# Side-chain changes in a minibinder against a YigZ family protein

The target is a YigZ family protein from Bifidobacteriaceae.

Target sequence: MRTITNPASNPAHYSYIEKKSEFIGDACHIDSLDEAVEFVEQIRAQHPKARHVCFAAVMGASQAQFNERMSDDGEPSGTAGKPILNVLRQSETTDTVIAVTRYFGGILLGAGGLVRAYSTAAAEALRVANLGNVIPAREFMCTVDYAQHSLIQRLIAQHSGRVHHEDFSDKVVVKFVIPTDRVLSMEQMVQQTFNASVQLIAGAESSLMEKE

Starting minibinder: DDDDEEDDKEEAEEFNEELYELFVLFQKWSFKHGKIELFNKVMRAPFKEFKKLLEKYYEEHIKPELEQ

A model of the two together, with the target as the first chain:
């Protein structure tokens, strides 16, 4: 599976005009479907006069179709979200959201014209994106004290993992992913390093972006 | 203006299930072979040309590949 490396703050961006309507594609890497919704709201805030900000998102390194979300956002059913989703599916692109914003230009597009326009905007946004590879990973959570925090961070990095959330209070809750083929080594090293005082709580199967 | 409206009406009436299947096959084929620029060019074509291009790529490239 492939992904894109573009962050939400600098998405892959492409716009074009079809029969006086402007279609604006924006694509970025996501670590959750909630991040896809947040990105779509960010795009909507940038386009307060647009009537439609449609999107699709795909997550995971597997063929599971339940890791998807889409919206037509007021376009006729099946004319926007599904075309965008099909671009992600057919290009085998995951951990990605594509938003397509439309400004109506005064000429009606039929359902077929909308399908083609949304497919084009999504495909062009992906074409200009920076590509990456996706590998299988496993979600983990642990709670550490402040003396342990820098060491757990180092162990995660040594196992090619990535921290995606931290919650600082009297202790630190760390949420991260580890490549599936390094999970056993990570579990053994944490047990040894902390004398079994730190528990790794395994979560869902996930994916991890690998540069190049 | 009337020329644009005629093309939209023809597309609405003739973009049927059979043509949609050709479109999906073309999308799969073009992405599989890394032909994104071709895909986008075909998507932007006027409807009559779009229909002819889908039929052409099906007969010349997609159908032979599926029959192997």
């Amino acid at each position: 599976m492939r992904t894109i490396t573009n962050p939400a703050s600098n998405p892959a961006h492409y716009s074009y005009i079809e029969k006086k309507s402007e279609f604006i594609g924006d694509a970025c890497h996501i670590d959750s479907l909630d991040e896809a919704v947040e990105f779509v709201e960010q795009i909507r805030a940038q386009h307060p006069k647009a009537r439609h900000v449609c999107f699709a998102a795909v997550m995971g390194a597997s063929q599971a179709q339940f890791n998807e979300r889409m919206s037509d956002d007021g376009e006729p059913s099946g004319t926007a979200g599904k075309p965008i989703l099909n671009v992600l599916r057919q290009s085998e692109t995951t951990d990605t959201v594509i938003a397509v914003t439309r400004y109506f230009g005064g000429i009606l597009l039929g359902a077929g014209g909308l399908v083609r326009a949304y497919s084009t905007a999504a495909a062009e946004a992906l074409r200009v994106a920076n590509l990456g590879n996706v590998i299988p990973a496993r979600e983990f959570m642990c709670t550490v004290d402040y003396a342990q925090h820098s060491l757990i961070q180092r162990l995660i990095a040594q196992h090619s993992g990535r921290v995606h959330h931290e919650d600082f209070s009297d202790k630190v809750v760390v949420k991260f992913v580890i490549p599936t083929d390094r999970v056993l080594s990570m579990e053994q090293m944490v047990q040894q390093t902390f004398n079994a005082s730190v528990q790794l709580i395994a979560g869902a199967e996930s994916s991890l972006m690998e540069k190049e | 203006d009337d020329d644009d409206e005629e093309d939209d009406k023809e597309e609405a009436e003739e973009f049927n299930e059979e043509l949609y299947e050709l479109f999906v096959l073309f999308q799969k084929w073009s992405f599989k072979h890394g032909k994104i620029e071709l895909f986008n060019k075909v998507m932007r074509a006027p409807f009559k040309e779009f229909k002819k291009l889908l039929e052409k790529y099906y007969e010349e490239h997609i159908k032979p590949e599926l029959e192997q």

All structures and binding outcomes here are computational predictions, not measurements.

## Glu11Met

With Glu11Met, predicted binding is reduced. In the binder's first helix, Glu11 forms a salt bridge with target Arg116 and a hydrogen bond to the backbone of target Gly113. Methionine rests against both residues but makes neither bond, which probably explains the loss. The starting design remains the parent.

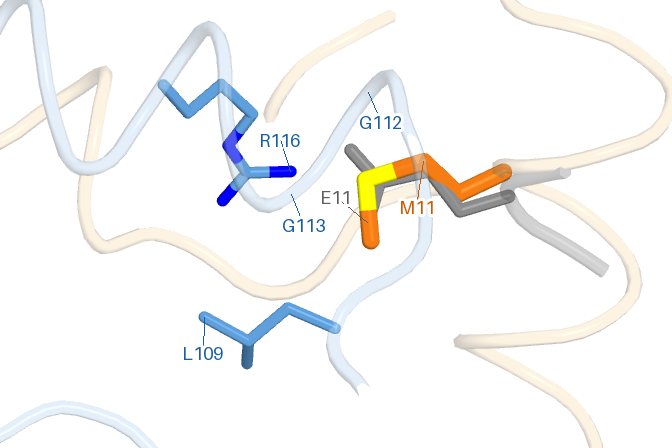
Glu11Met, with the old side chain gray, the new one orange, and target Leu109, Gly112, Gly113 and Arg116 blue. Here and below, any dashes link polar atoms that lie close in one sampled model; the text goes by what most predictions agree on, which may be fewer bonds.

## Phe15Asp/Glu37Ala

The Phe15Asp/Glu37Ala design is predicted to bind much worse, and cannot be placed reliably on the target. In the parent, loop residue Phe15 covers target Gly112, while Glu37 in helix 3 has no lasting contact. Putting a charge where a ring lay may be costly, but the two changes cannot be separated.

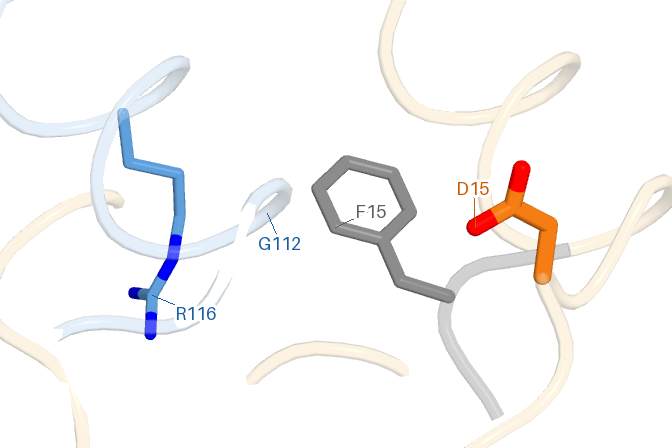
Phe15Asp, overlaid on the parent's pose, with target Gly112 and Arg116.

## Phe31Ile

Phe31Ile greatly reduces predicted binding. From binder helix 2, Phe31 nestles against target Val87, Gln90 and Ser91. The shorter, branched isoleucine may fail to fill that space, though the new complex is too uncertain to tell.

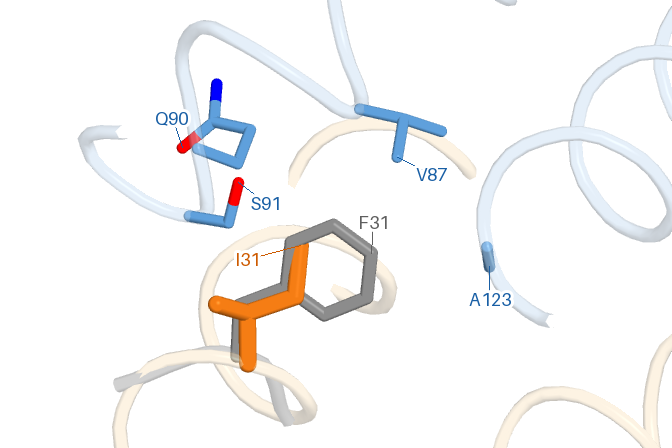
Phe31Ile beside target Val87, Gln90, Ser91 and Ala123.

## Gln27Tyr/Lys28His

For Gln27Tyr/Lys28His, predicted binding is reduced. Both original side chains extend from binder helix 2 to target Gln90. Rigid rings may fit there less easily, but no dependable arrangement emerges, and neither change can be singled out.

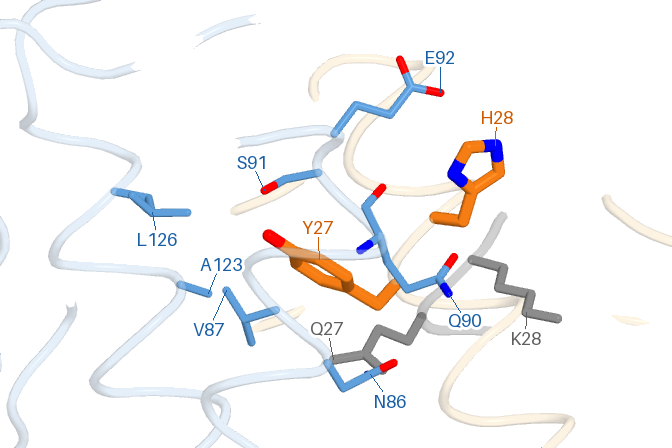
Gln27Tyr/Lys28His among target residues including Asn86, Val87, Gln90 and Ser91.

## Phe31Tyr/Glu37Asp

Phe31Tyr/Glu37Asp is predicted to bind far worse, and its placement is uncertain. It adds a hydroxyl to the ring facing target Val87 and shortens a binder side chain with no stable contact. The ring's surroundings may tolerate a polar group poorly, although Asp37 could contribute.

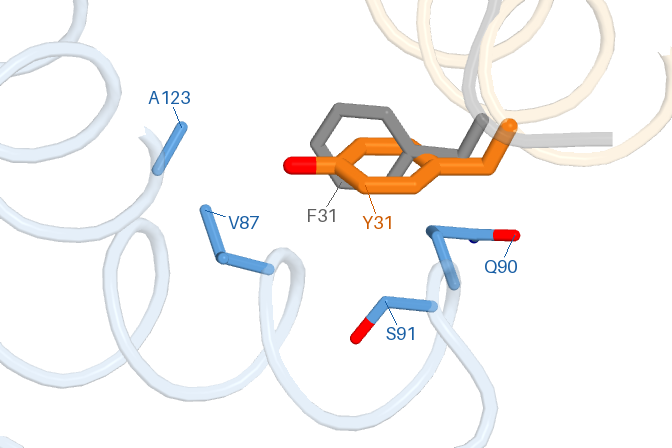
Phe31Tyr with target Val87, Gln90, Ser91 and Ala123.

## Glu13Arg/Gln27Leu

With Glu13Arg/Gln27Leu, predicted binding is improved. Binder position 13, in helix 1, has no consistent target contact before or after. Where Gln27 met only target Gln90, Leu27 also reaches Asn86 and Val87, and binder Val24 now meets Gln90 too. Better nonpolar packing is the likely reason, though Arg13 may play a part. Both changes pass into the new parent.

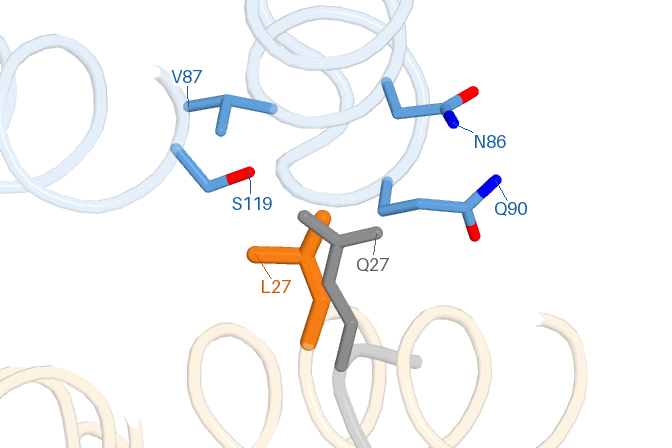
Gln27Leu near target Asn86, Val87, Gln90 and Ser119.

## Glu11Trp

Glu11Trp sharply reduces predicted binding. Tryptophan still lies against target Gly112 and Arg116, but the salt bridge and backbone hydrogen bond disappear. As with methionine, nonpolar surface seems a poor substitute for the carboxylate.

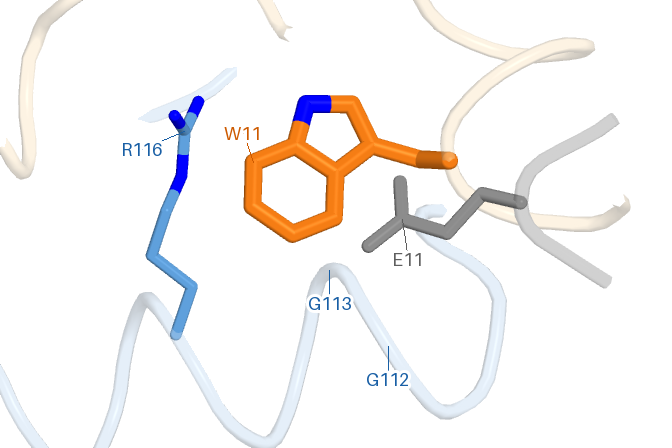
Glu11Trp beside target Gly112, Gly113 and Arg116.

## Leu27Phe

The Leu27Phe design is predicted to bind worse. The ring reaches target Ser91 but gives up Asn86. Nearby, binder Tyr20 loses its hydrogen bond to target Asn86, and binder Phe31 leaves target Val87 and Ala123, suggesting that the extra bulk displaces its neighbors.

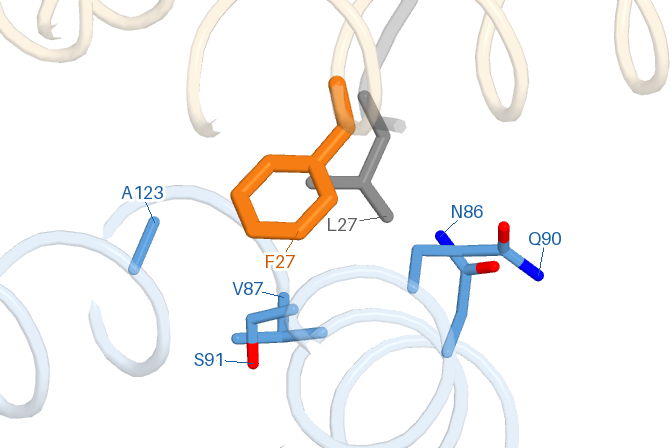
Leu27Phe with target Asn86, Val87, Gln90, Ser91 and Ala123.

## Lys28Gln

Lys28Gln reduces predicted binding. Glutamine stays against target Gln90 and even adds a hydrogen bond to it. However, binder Phe31, Ile36 and Phe39 lose touch with target Leu126, Ala123 and Ser119, respectively. The new bond apparently does not repay the lost packing.

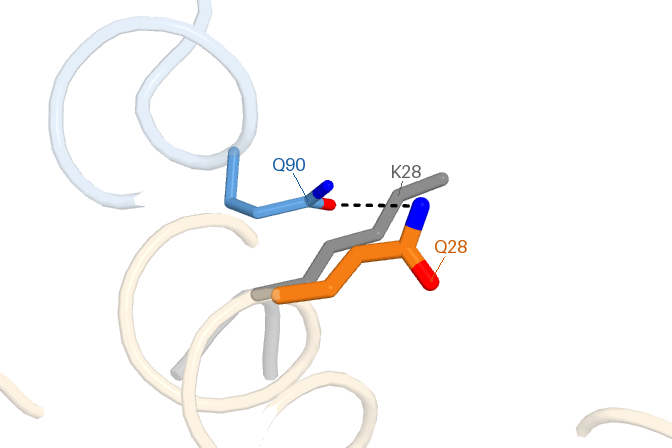
Lys28Gln next to target Gln90.

## Leu27Val

After Leu27Val, predicted binding is greatly reduced. Valine, one carbon smaller, keeps target Gln90 but no longer reaches Asn86 or Val87, and binder Tyr20 again loses its hydrogen bond. Together with the phenylalanine result, this suggests that size and shape matter here as well as hydrophobicity.

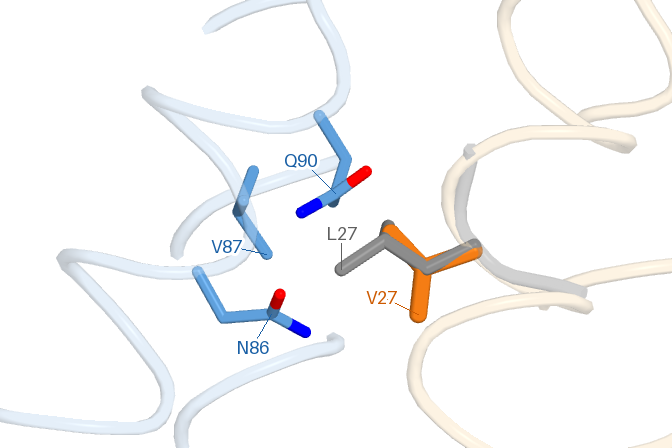
Leu27Val near target Asn86, Val87 and Gln90.

## Phe31Asn/Met43Thr

Phe31Asn/Met43Thr is predicted to bind much worse, with no trustworthy bound structure. The parent's Phe31 touches target Val87, Ser91, Ala123 and Leu126, a largely nonpolar patch that probably suits asparagine poorly. Met43, in binder helix 3, lies against target Arg116 and hydrogen-bonds to it through the backbone, an arrangement threonine might disturb. Either change could be responsible.

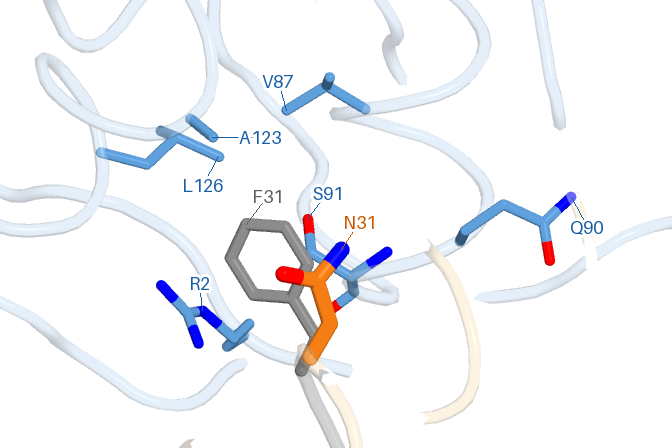
Phe31Asn, overlaid on the parent's pose, with target residues including Val87, Ser91, Ala123 and Leu126.

## Phe23Gln

Phe23Gln improves predicted binding. In binder helix 2, Phe23 rested on target Val115 and Ser119, whereas glutamine only grazes them and Arg116. These local contacts do not explain the gain. The binder may settle differently, since its Asp7 gains a salt bridge with target Lys19 and its Phe15 reaches target Ala111. This design becomes the parent.

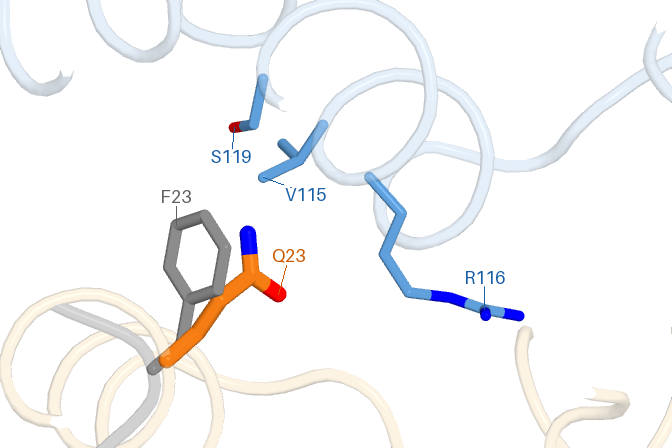
Phe23Gln beside target Val115, Arg116 and Ser119.

## Tyr20Trp

The Tyr20Trp design is predicted to bind better. Tyr20, in binder helix 2, touched target Val115 and hydrogen-bonded to Asn86. Tryptophan gives up that bond but spreads across target Lys82, Pro83, Asn86 and Val115. Its broader ring plausibly buries enough surface to outweigh the loss, and Trp20 is carried forward.

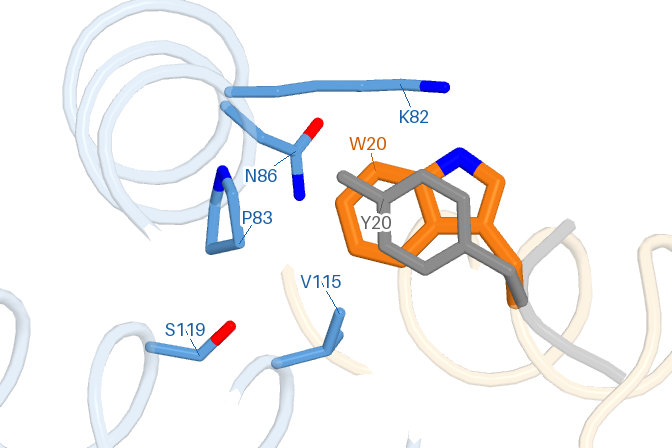
Tyr20Trp with target Lys82, Pro83, Asn86, Val115 and Ser119.

## Glu11Lys

With Glu11Lys, predicted binding is reduced. The salt bridge to target Arg116 and the contact with Gly112 vanish, and lysine finds no steady partner, as might be expected beside another positive charge. Binder Arg44 gains a salt bridge to target Glu18, which may soften the loss.

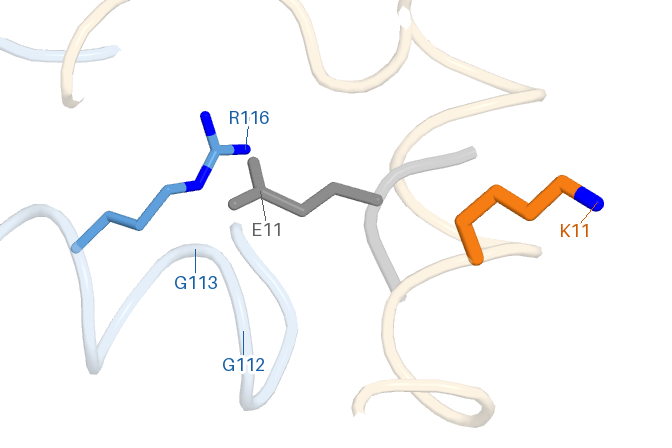
Glu11Lys near target Gly112, Gly113 and Arg116.

## Glu11Leu/Trp20Arg

Glu11Leu/Trp20Arg strongly reduces predicted binding. Neither new side chain holds on to the target. Leucine cannot form the salt bridge to target Arg116, and arginine abandons the patch tryptophan covered, perhaps repelled by target Lys82. How the cost divides between them is unknown.

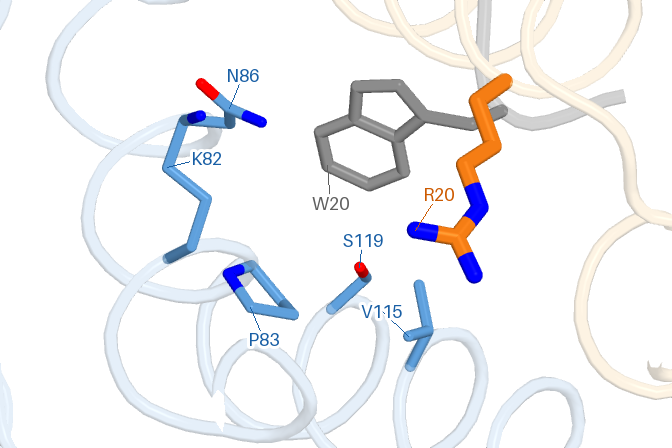
Trp20Arg with target Lys82, Pro83, Asn86, Val115 and Ser119.

## Ile36Arg

Ile36Arg is predicted to bind far worse. From binder helix 3, Ile36 leans on target Arg127. Arginine keeps that contact but brings like charges close together, so repulsion is the probable cause. Binder Asp7 also loses its salt bridge to target Lys19.

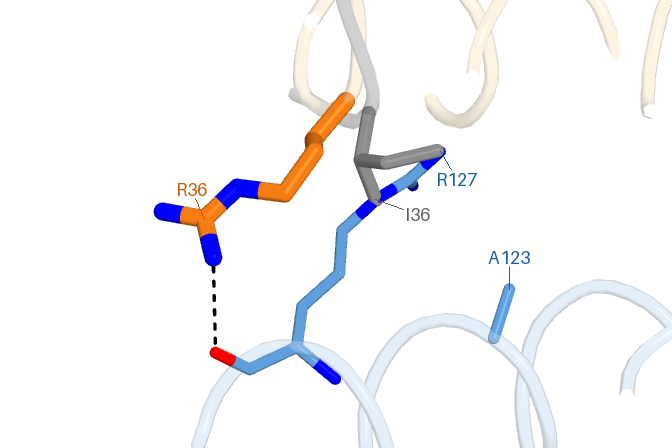
Ile36Arg beside target Ala123 and Arg127.

## Glu13Arg/Tyr20Trp/Phe23Gln/Gln27Leu

The best design overall carries Glu13Arg/Tyr20Trp/Phe23Gln/Gln27Leu. It is predicted to bind far better than the starting design, with a confidently modelled interface.

Final sequence: DDDDEEDDKEEAREFNEELWELQVLFLKWSFKHGKIELFNKVMRAPFKEFKKLLEKYYEEHIKPELEQ

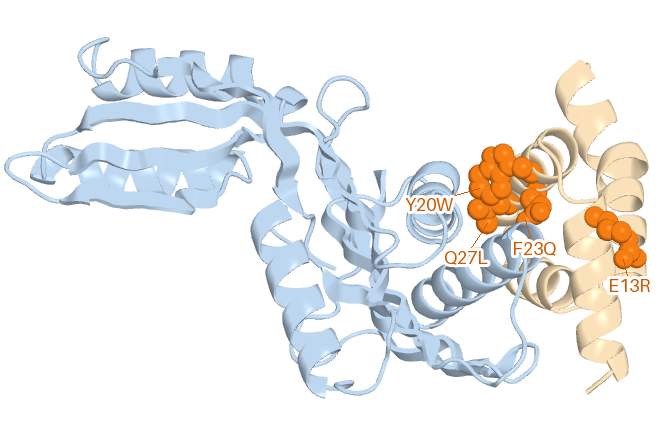
The whole final complex, with the target pale blue, the binder pale orange and the changed side chains as orange spheres.

## What this target wants from a binder

The predictions favor well-fitted hydrophobic side chains along binder helix 2: a broad tryptophan at 20 over target Pro83 and Val115, leucine at 27 against target Asn86, Val87 and Gln90, and phenylalanine at 31 beside target Ser91. Hydrophobicity does not help everywhere, since glutamine is preferred to phenylalanine at binder position 23.

They also favor complementary charges, with binder Glu11 facing target Arg116 and binder Asp7 facing target Lys19, and uncharged Ile36 beside target Arg127. The modelled interface further rests on binder Phe15 over target Gly112, binder Asn40 and Arg44 at target Glu124, and backbone hydrogen bonds from binder Met43 and Ala45 to target Arg116. These positions, like Asp7, are not tested individually.

For better predicted binding, avoid removing the binder's negative charge at 11, putting arginine at 36, going larger or smaller than leucine at 27, or replacing Phe31. Weigh each hydrogen bond against the surrounding packing: Lys28Gln adds one and is predicted to bind worse, while Tyr20Trp gives one up and is predicted to bind better.